Tuning a minibinder against a PIN domain protein

The target is a PIN domain-containing, nucleotide-binding protein from Geminocystaceae, and the sequence used here may represent just one domain of it. The binding site spans two helical stretches and an adjoining loop, and mixes hydrophobic side chains with charged ones. The binder is a 71-residue miniprotein.

Target sequence: MFLVVDANILIGELLRKRGQEIILNPMLTLYVSERVFSEANYELDKRVNFMIQQKRLTQNEGKKRLGDAKLIVESLNMVIFSDYQHLENHAKNLIPRDLNDWETVAISILLDVDIWTKDSDFIGCGRATWTTDTLIYLINANLLTI

Starting binder: MLEKFKKIFQKIPPEDEEKHDEVIKEYIKEAKKKGYSPSQIKKGVGILSMAQPGVDRIFFLKLYKKHIKSN

Here is the predicted structure of the unmutated complex.
């Protein structure tokens, strides 16, 4: 199953055991935009540091979590901006409420792949969307094909 | 080839990291010899990891990254 993943899903799931197991499922092929790839690296640092400040993680636990999350991000299929740049205006017209998500829509069109998201801003963009719960259902029902 | 390695993996105790490392190294070596691409090999390591549900998926990603460049 081929999916482009939005930034909110990727960052949120990378720090969760269940999320990592979905992302690393060999039956899923996951794409991210160049912008989402860069944003994930920055936002993971911020989120782990916040968890340390709240004493939800020790400094050593935070370093391990961050290292593992960055390793997973490096394993994803990054789509470079020049490959989807020509779709900018079209994609922005499909997601006018949050123009920062246009790149995920553009990659969905470019590669003809569905979108992994929770965000209602993708409703009506013309692309199929999947939530984490719906993906877990497919995985558990063994409905993914090789 | 993948079925051969799946059977080997099913017999490894989940805690035996050294044996998992050894078997992944051998799988990657054989897959490269058969002309599989890095992306095909990564997927194959992911499929083998499913035969060991008691082991974190990230551990097998680390083994893939360790051995894909060494061989």
């Amino acid at each position: 199953m081929f999916l482009v993943v939005d930034a909110n899903i990727l960052i949120g799931e990378l720090l969760r055991k269940r999320g990592q197991e979905i992302i690393l499922n060999p039956m899923l092929t996951l794409y991210v935009s160049e912008r989402v790839f860069s944003e994930a690296n920055y936002e993971l640092d911020k989120r782990v540091n916040f968890m340390i400040q709240q004493k939800r993680l020790t400094q050593n636990e935070g370093k391990k979590r961050l290292g593992d999350a960055k390793l997973i991000v490096e394993s994803l299929n990054m789509v470079i901006f020049s490959d989807y740049q020509h779709l900018e205006n079209h994609a922005k017209n499909l997601i006018p409420r949050d123009l920062n998500d246009w790149e995920t829509v553009a990659i969905s069109i470019l590669l003809d792949v569905d979108i992994w998201t929770k965000d209602s801003d993708f409703i009506g963009c013309g692309r199929a969307t999947w939530t984490t719960d719906t993906l877990i259902y497919l995985i558990n029902a063994n409905l993914l094909t090789i | 080839m993948l079925e051969k390695f799946k059977k080997i993996f099913q017999k490894i105790p989940p805690e035996d990291e050294e044996k998992h490392d050894e078997v992944i190294k051998e799988y990657i070596k054989e897959a490269k010899k058969k002309g599989y691409s890095p992306s095909q090999i990564k997927k194959g390591v992911g499929i083998l990891s499913m035969a060991q549900p008691g082991v974190d998926r990230i551990f097998f990603l680390k083994l893939y990254k360790k051995h894909i460049k060494s061989n």

Helix 3 of the binder lies against the target's P26, M27 and S75. Helix 4 meets the target's E21 and L24, along with the helical face that carries D68, L71, I72 and E74. All structures here are predicted, and each outcome is computed from them rather than measured. Mutations always refer to the binder, and each variant is built on the running best and compared with it.

The first variant combines K42M and R57K. K42, in helix 3, hydrogen-bonds to the backbone of the target's S75, while R57, in helix 4, rests against the target's E21 and L24. Predicted affinity rises, and the pair enters the running best. M42 trades the hydrogen bond for packing against S75. K57 keeps the earlier contacts, reaches the target's N25, and gains a salt bridge and a backbone hydrogen bond with E21. The closer engagement of E21 may help, but neither mutation is tested alone.

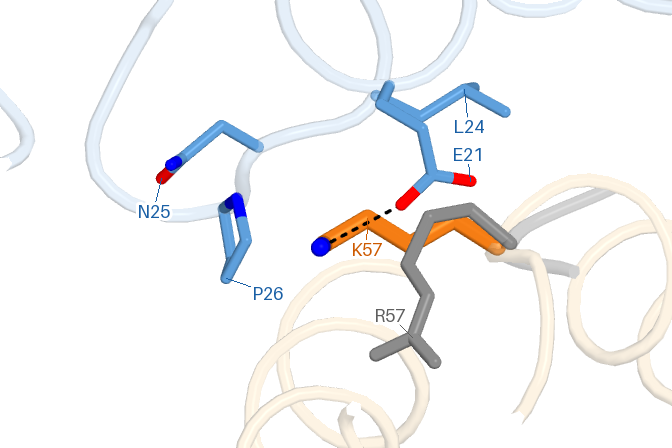
R57K beside target E21, L24, N25 and P26, with the old side chain in gray, the new one in orange and target residues in blue. In every panel, a dashed line is a polar contact in that particular model; some don't hold up in repeat predictions, and the text doesn't count them.

D56P alters the loop just before helix 4, where the aspartate forms a salt bridge with the target's K17 but also sits near the like-charged E21. The mutation is predicted to be beneficial and is carried forward. Proline only grazes E21, so new packing explains little. Removing the repulsion, and perhaps stiffening the loop, may be worth more than the lost salt bridge.

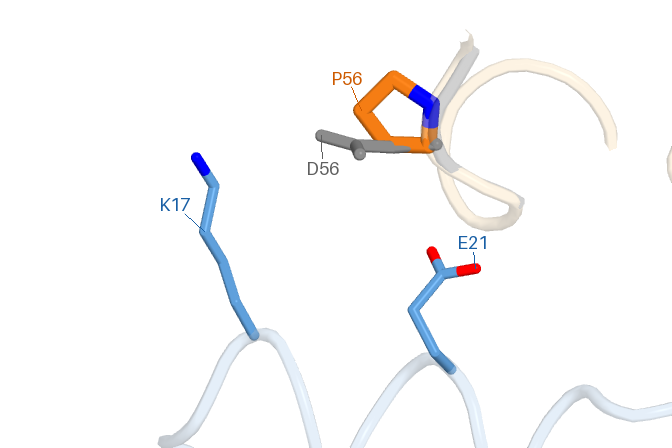
D56P with target K17 and E21.

G46L adds a side chain in helix 3, where glycine makes only faint contact with the target's P26. This variant outperforms the running best in silico and replaces it. Leucine lies against both L24 and P26 of the target, probably covering a hydrophobic patch that glycine left open. Leucine also generally suits a helix better than glycine does.

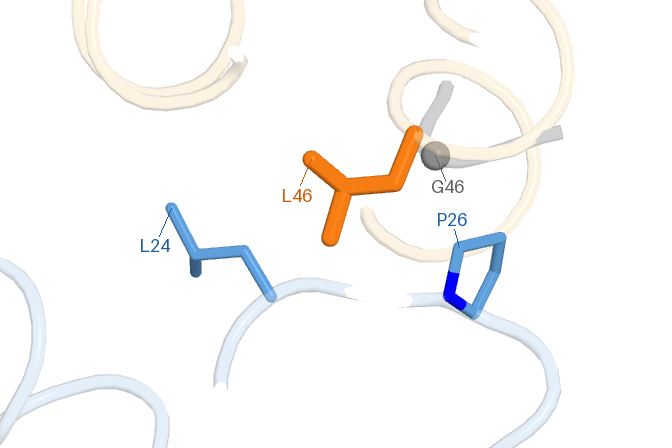
G46L with target L24 and P26.

Next, I47M is paired with K57R. I47, in helix 3, touches the target's P26, and K57 engages its E21, L24 and N25. The variant scores below the running best and is set aside. M47 extends to the target's M27, and R57 retains lysine's contacts while adding a hydrogen bond to the E21 backbone. The target's L24 gains contact with binder I58 but loses it with L46. These shifts do not clearly explain the decline, and a longer set of contacts need not mean a better design.

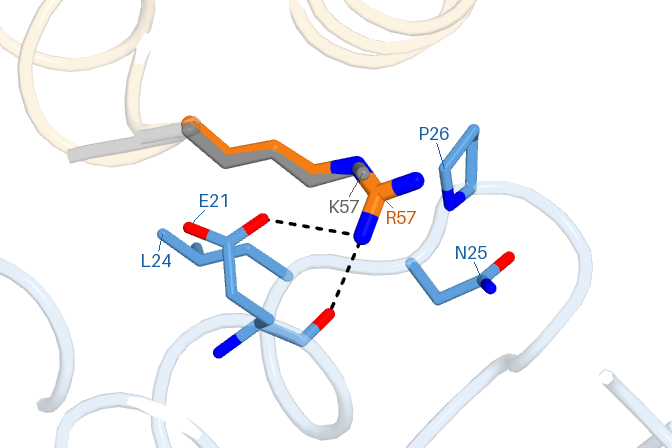
K57R with target E21, L24, N25 and P26.

L46D puts an acidic group in place of the leucine that covers the target's L24 and P26. Predicted affinity falls sharply. The binder adopts a different pose, in which D46 touches the target's T29 and hydrogen-bonds to its Y31 and N77. Burying a carboxylate against a hydrophobic patch is costly, which may be why the original arrangement is abandoned.

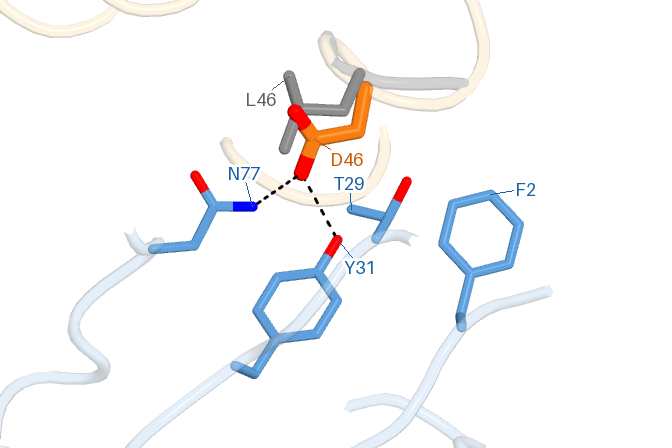
L46D with target F2, T29, Y31 and N77, the earlier binder overlaid on the variant's pose.

K57Y exchanges the lysine that pairs with the target's E21 and touches L24 and N25 for an aromatic residue. The change is predicted to be strongly deleterious, and the binder can no longer be placed reliably. Tyrosine cannot form the salt bridge, and its rigid ring may fit poorly where a flexible chain lay.

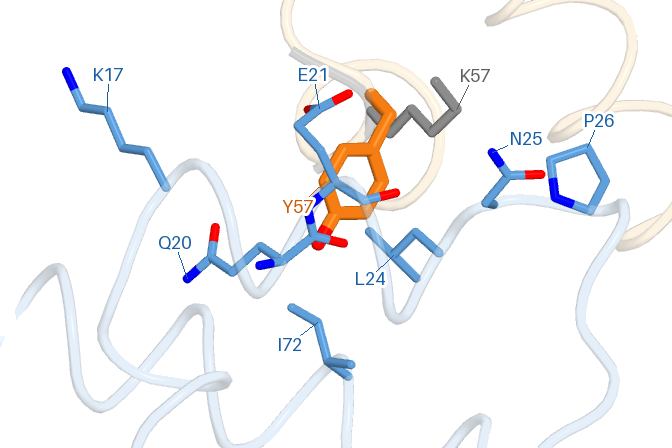
K57Y overlaid on the earlier pose, near target residues including E21, L24 and N25.

I58V trims a methyl group from a helix 4 residue that sits against the target's D68 and I72. The mutation is predicted to be neutral, so the running best keeps isoleucine. Valine reaches the same partners, which suggests that a slightly smaller branched hydrophobic side chain is enough here.

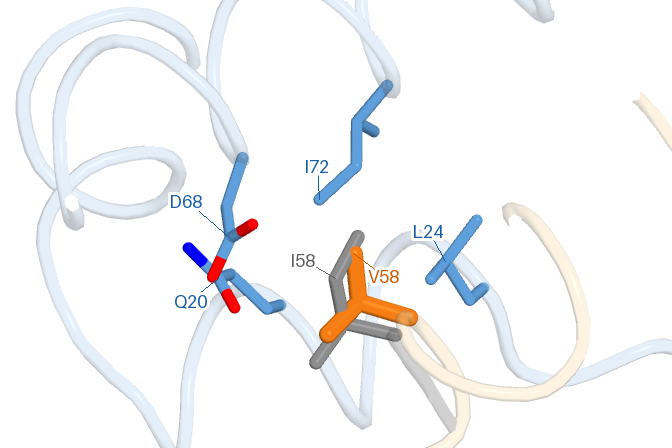
I58V with target Q20, L24, D68 and I72.

With L46Q, the leucine over the target's L24 and P26 becomes polar but stays uncharged. This variant underperforms in silico. Q46 still meets P26 but loses L24, and a new hydrogen bond from binder K43 to the P26 backbone does not make up the difference. An amide is probably a poorer partner than a hydrocarbon for this nonpolar surface.

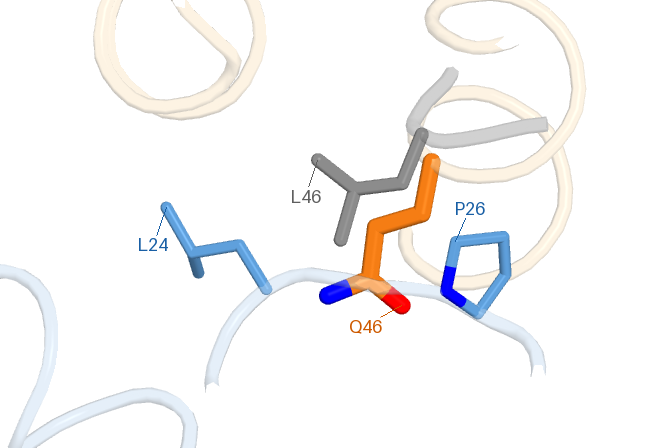
L46Q with target L24 and P26.

I47F and K62D are introduced together. I47 contacts the target's P26. K62, in helix 4, forms a salt bridge with the target's D68 and leans on L71, though it also lies near the target's positively charged K64. The pair is expected to reduce affinity greatly. The binder docks differently, with F47 against the target's E21 and L24 and D62 lacking any consistent partner. Charge reversal beside D68 and extra bulk beside P26 are both plausible causes, and this variant cannot separate them.

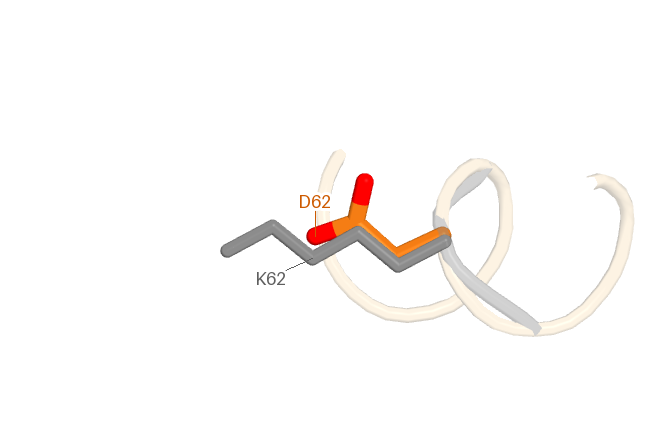
K62D, with the earlier binder overlaid on the variant's pose and no target residue near enough to draw.

I58D places a negative charge where isoleucine meets the target's D68 and I72. It scores far below the running best, and the prediction settles on no dependable binding arrangement. Aspartate would give up the hydrophobic contact with I72 and probably repel D68 as well.

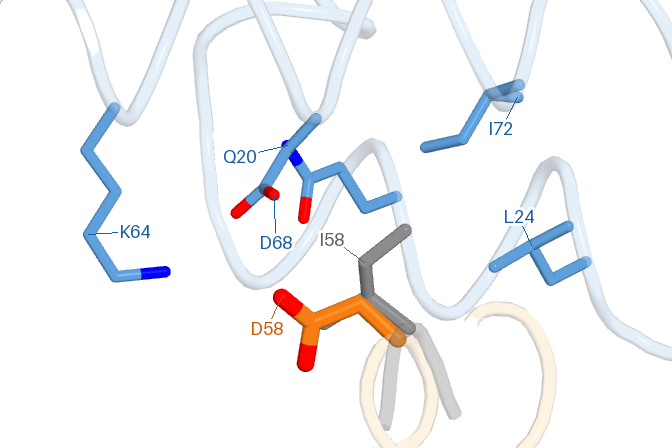
I58D overlaid on the earlier pose, near target residues including D68 and I72.

Another variant joins I58T to K62F, changing both the isoleucine against the target's D68 and I72 and the lysine that pairs with D68 and touches L71. Predicted affinity drops steeply, and the binder's position becomes uncertain. Threonine is shaped much like the tolerated valine but carries a hydroxyl, while phenylalanine cannot make a salt bridge. Either mutation, or both, could be responsible.

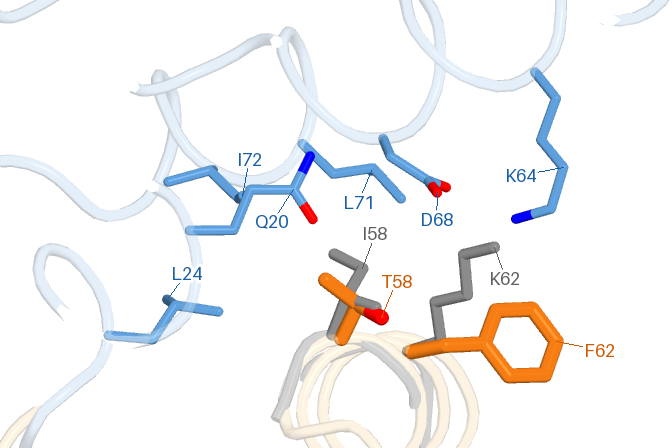
I58T and K62F overlaid on the earlier pose, near target residues including D68, L71 and I72.

I58K tries a positive charge in place of the isoleucine next to the target's D68 and I72. It is predicted to be highly deleterious, with no trustworthy model of the complex. Although lysine could in principle pair with D68, both charges fare badly here. The position appears to need a snug nonpolar fit more than an electrostatic partner.

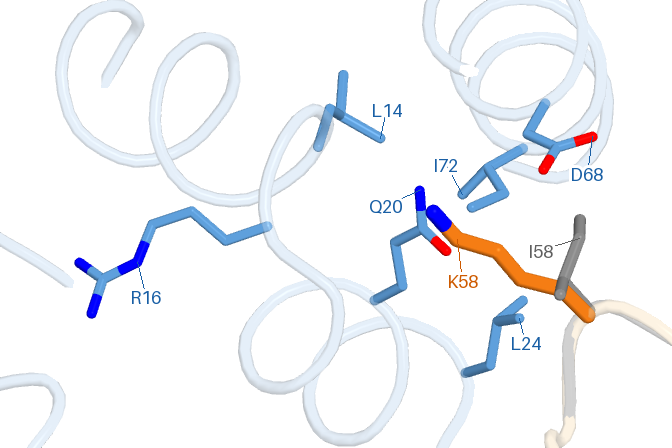
I58K overlaid on the earlier pose, near target residues including L24, D68 and I72.

K57F and K65V replace lysines in helix 4. K57 pairs with the target's E21, while K65 pairs with its E74 and lies along L71. The variant underperforms by a wide margin in silico and cannot be docked with confidence. Neither replacement can form a salt bridge. The phenylalanine echoes the earlier tyrosine at 57, but the share due to K65V remains unknown.

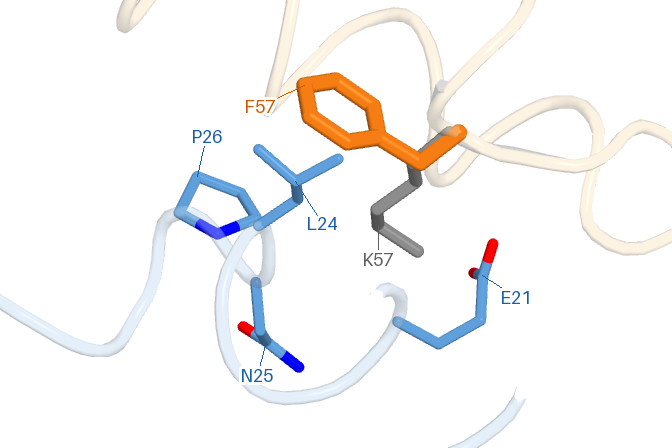
K57F overlaid on the earlier pose, with target E21, L24, N25 and P26.

L46M swaps the leucine against the target's L24 and P26 for a more flexible hydrophobic residue. Predicted affinity is essentially unchanged, and leucine stays. Methionine contacts P26 but not L24, just as glutamine did, yet it carries no clear penalty. That comparison suggests that nonpolar character matters more at 46 than the particular contact with L24.

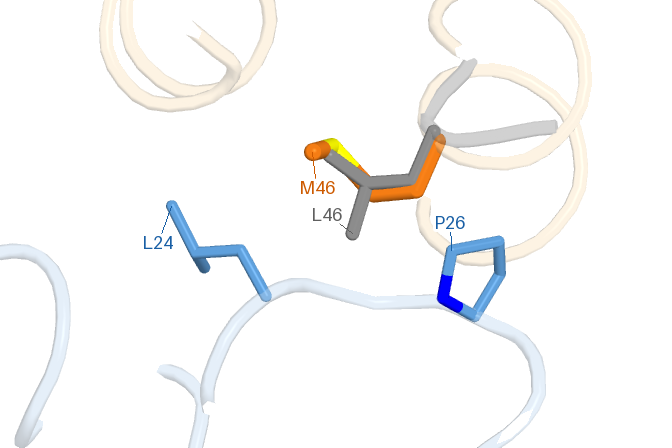
L46M with target L24 and P26.

I58F enlarges the residue facing the target's D68 and I72 while keeping it hydrophobic. The mutation is expected to reduce affinity severely, and no convincing complex emerges. Since valine is tolerated, the likely problem is size or shape, with too little room for a ring between the binder's helix and the target.

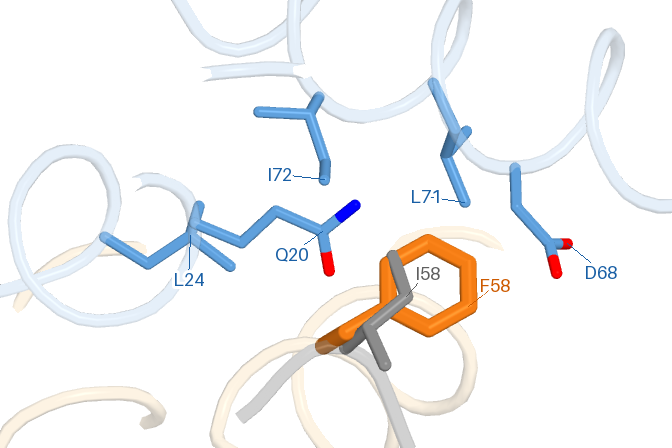
I58F overlaid on the earlier pose, with target Q20, L24, D68, L71 and I72.

K57P puts proline at the beginning of helix 4, in place of the lysine that engages the target's E21, L24 and N25. The variant scores well below the running best. Proline still touches E21 and L24, and binder I58 now reaches L24 too, but the salt bridge, the backbone hydrogen bond and the N25 contact are gone. Packing alone seems insufficient here, although a second consecutive proline may also strain the backbone.

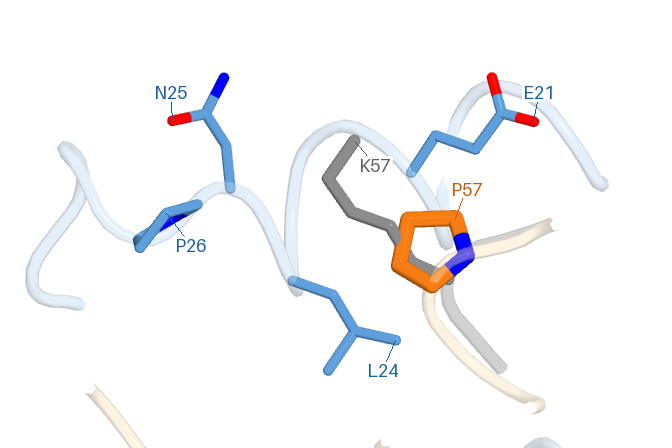
K57P with target E21, L24, N25 and P26.

K57N is combined with I58F, altering the lysine paired with the target's E21 and the isoleucine against its D68 and I72. Predicted affinity falls heavily, and the binding mode is left unresolved. Asparagine is short and uncharged, but I58F does comparable damage alone, so this says little about K57N beyond its failure to rescue the phenylalanine.

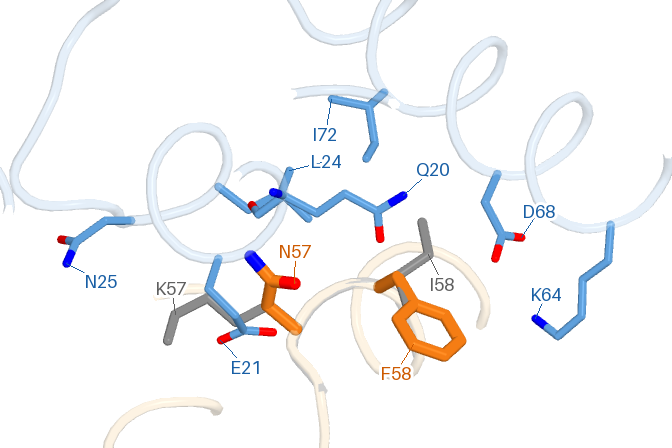
K57N and I58F overlaid on the earlier pose, near target residues including E21, L24, D68 and I72.

The best design overall carries K42M, G46L, D56P and R57K. It scores far above the starting binder in silico, and its interface is predicted with confidence.

Final binder: MLEKFKKIFQKIPPEDEEKHDEVIKEYIKEAKKKGYSPSQIMKGVLILSMAQPGVPKIFFLKLYKKHIKSN

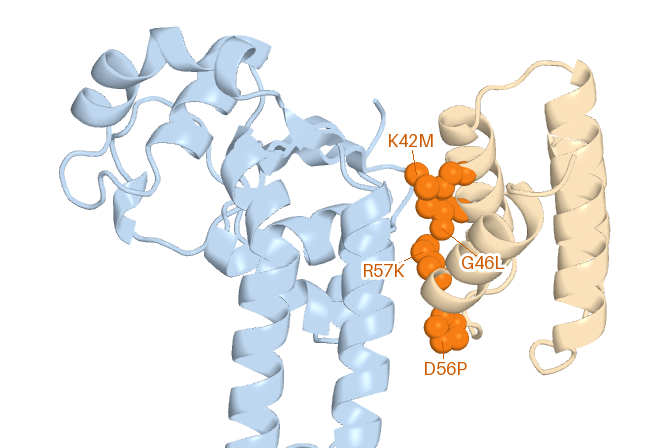
The final complex, with the target in pale blue, the binder in pale orange and side chains that differ from the start as orange spheres.

Against this target, the predictions favor hydrophobic packing bordered by positive charges. Binder position 46 suits leucine or methionine, which covers the target's P26 alongside I47 and M50. Position 58 needs a compact, branched hydrophobic residue, isoleucine or valine, against the target's D68 and I72. Nearby, binder L61 contacts the target's L24, L71 and I72, and M42 rests on its S75, though L61 is never varied and K42M is never isolated.

Around this core, the models favor a long, positively charged side chain at 57 to meet the target's E21, with lysine in the best design, and proline over aspartate at 56. Binder K62 and K65 pair with the target's D68 and E74 and seem worth keeping, although they are changed only alongside other mutations. The substitutions to avoid, by these predictions, are polar or acidic residues at 46, aromatic residues or proline at 57, and charged or bulky side chains at 58.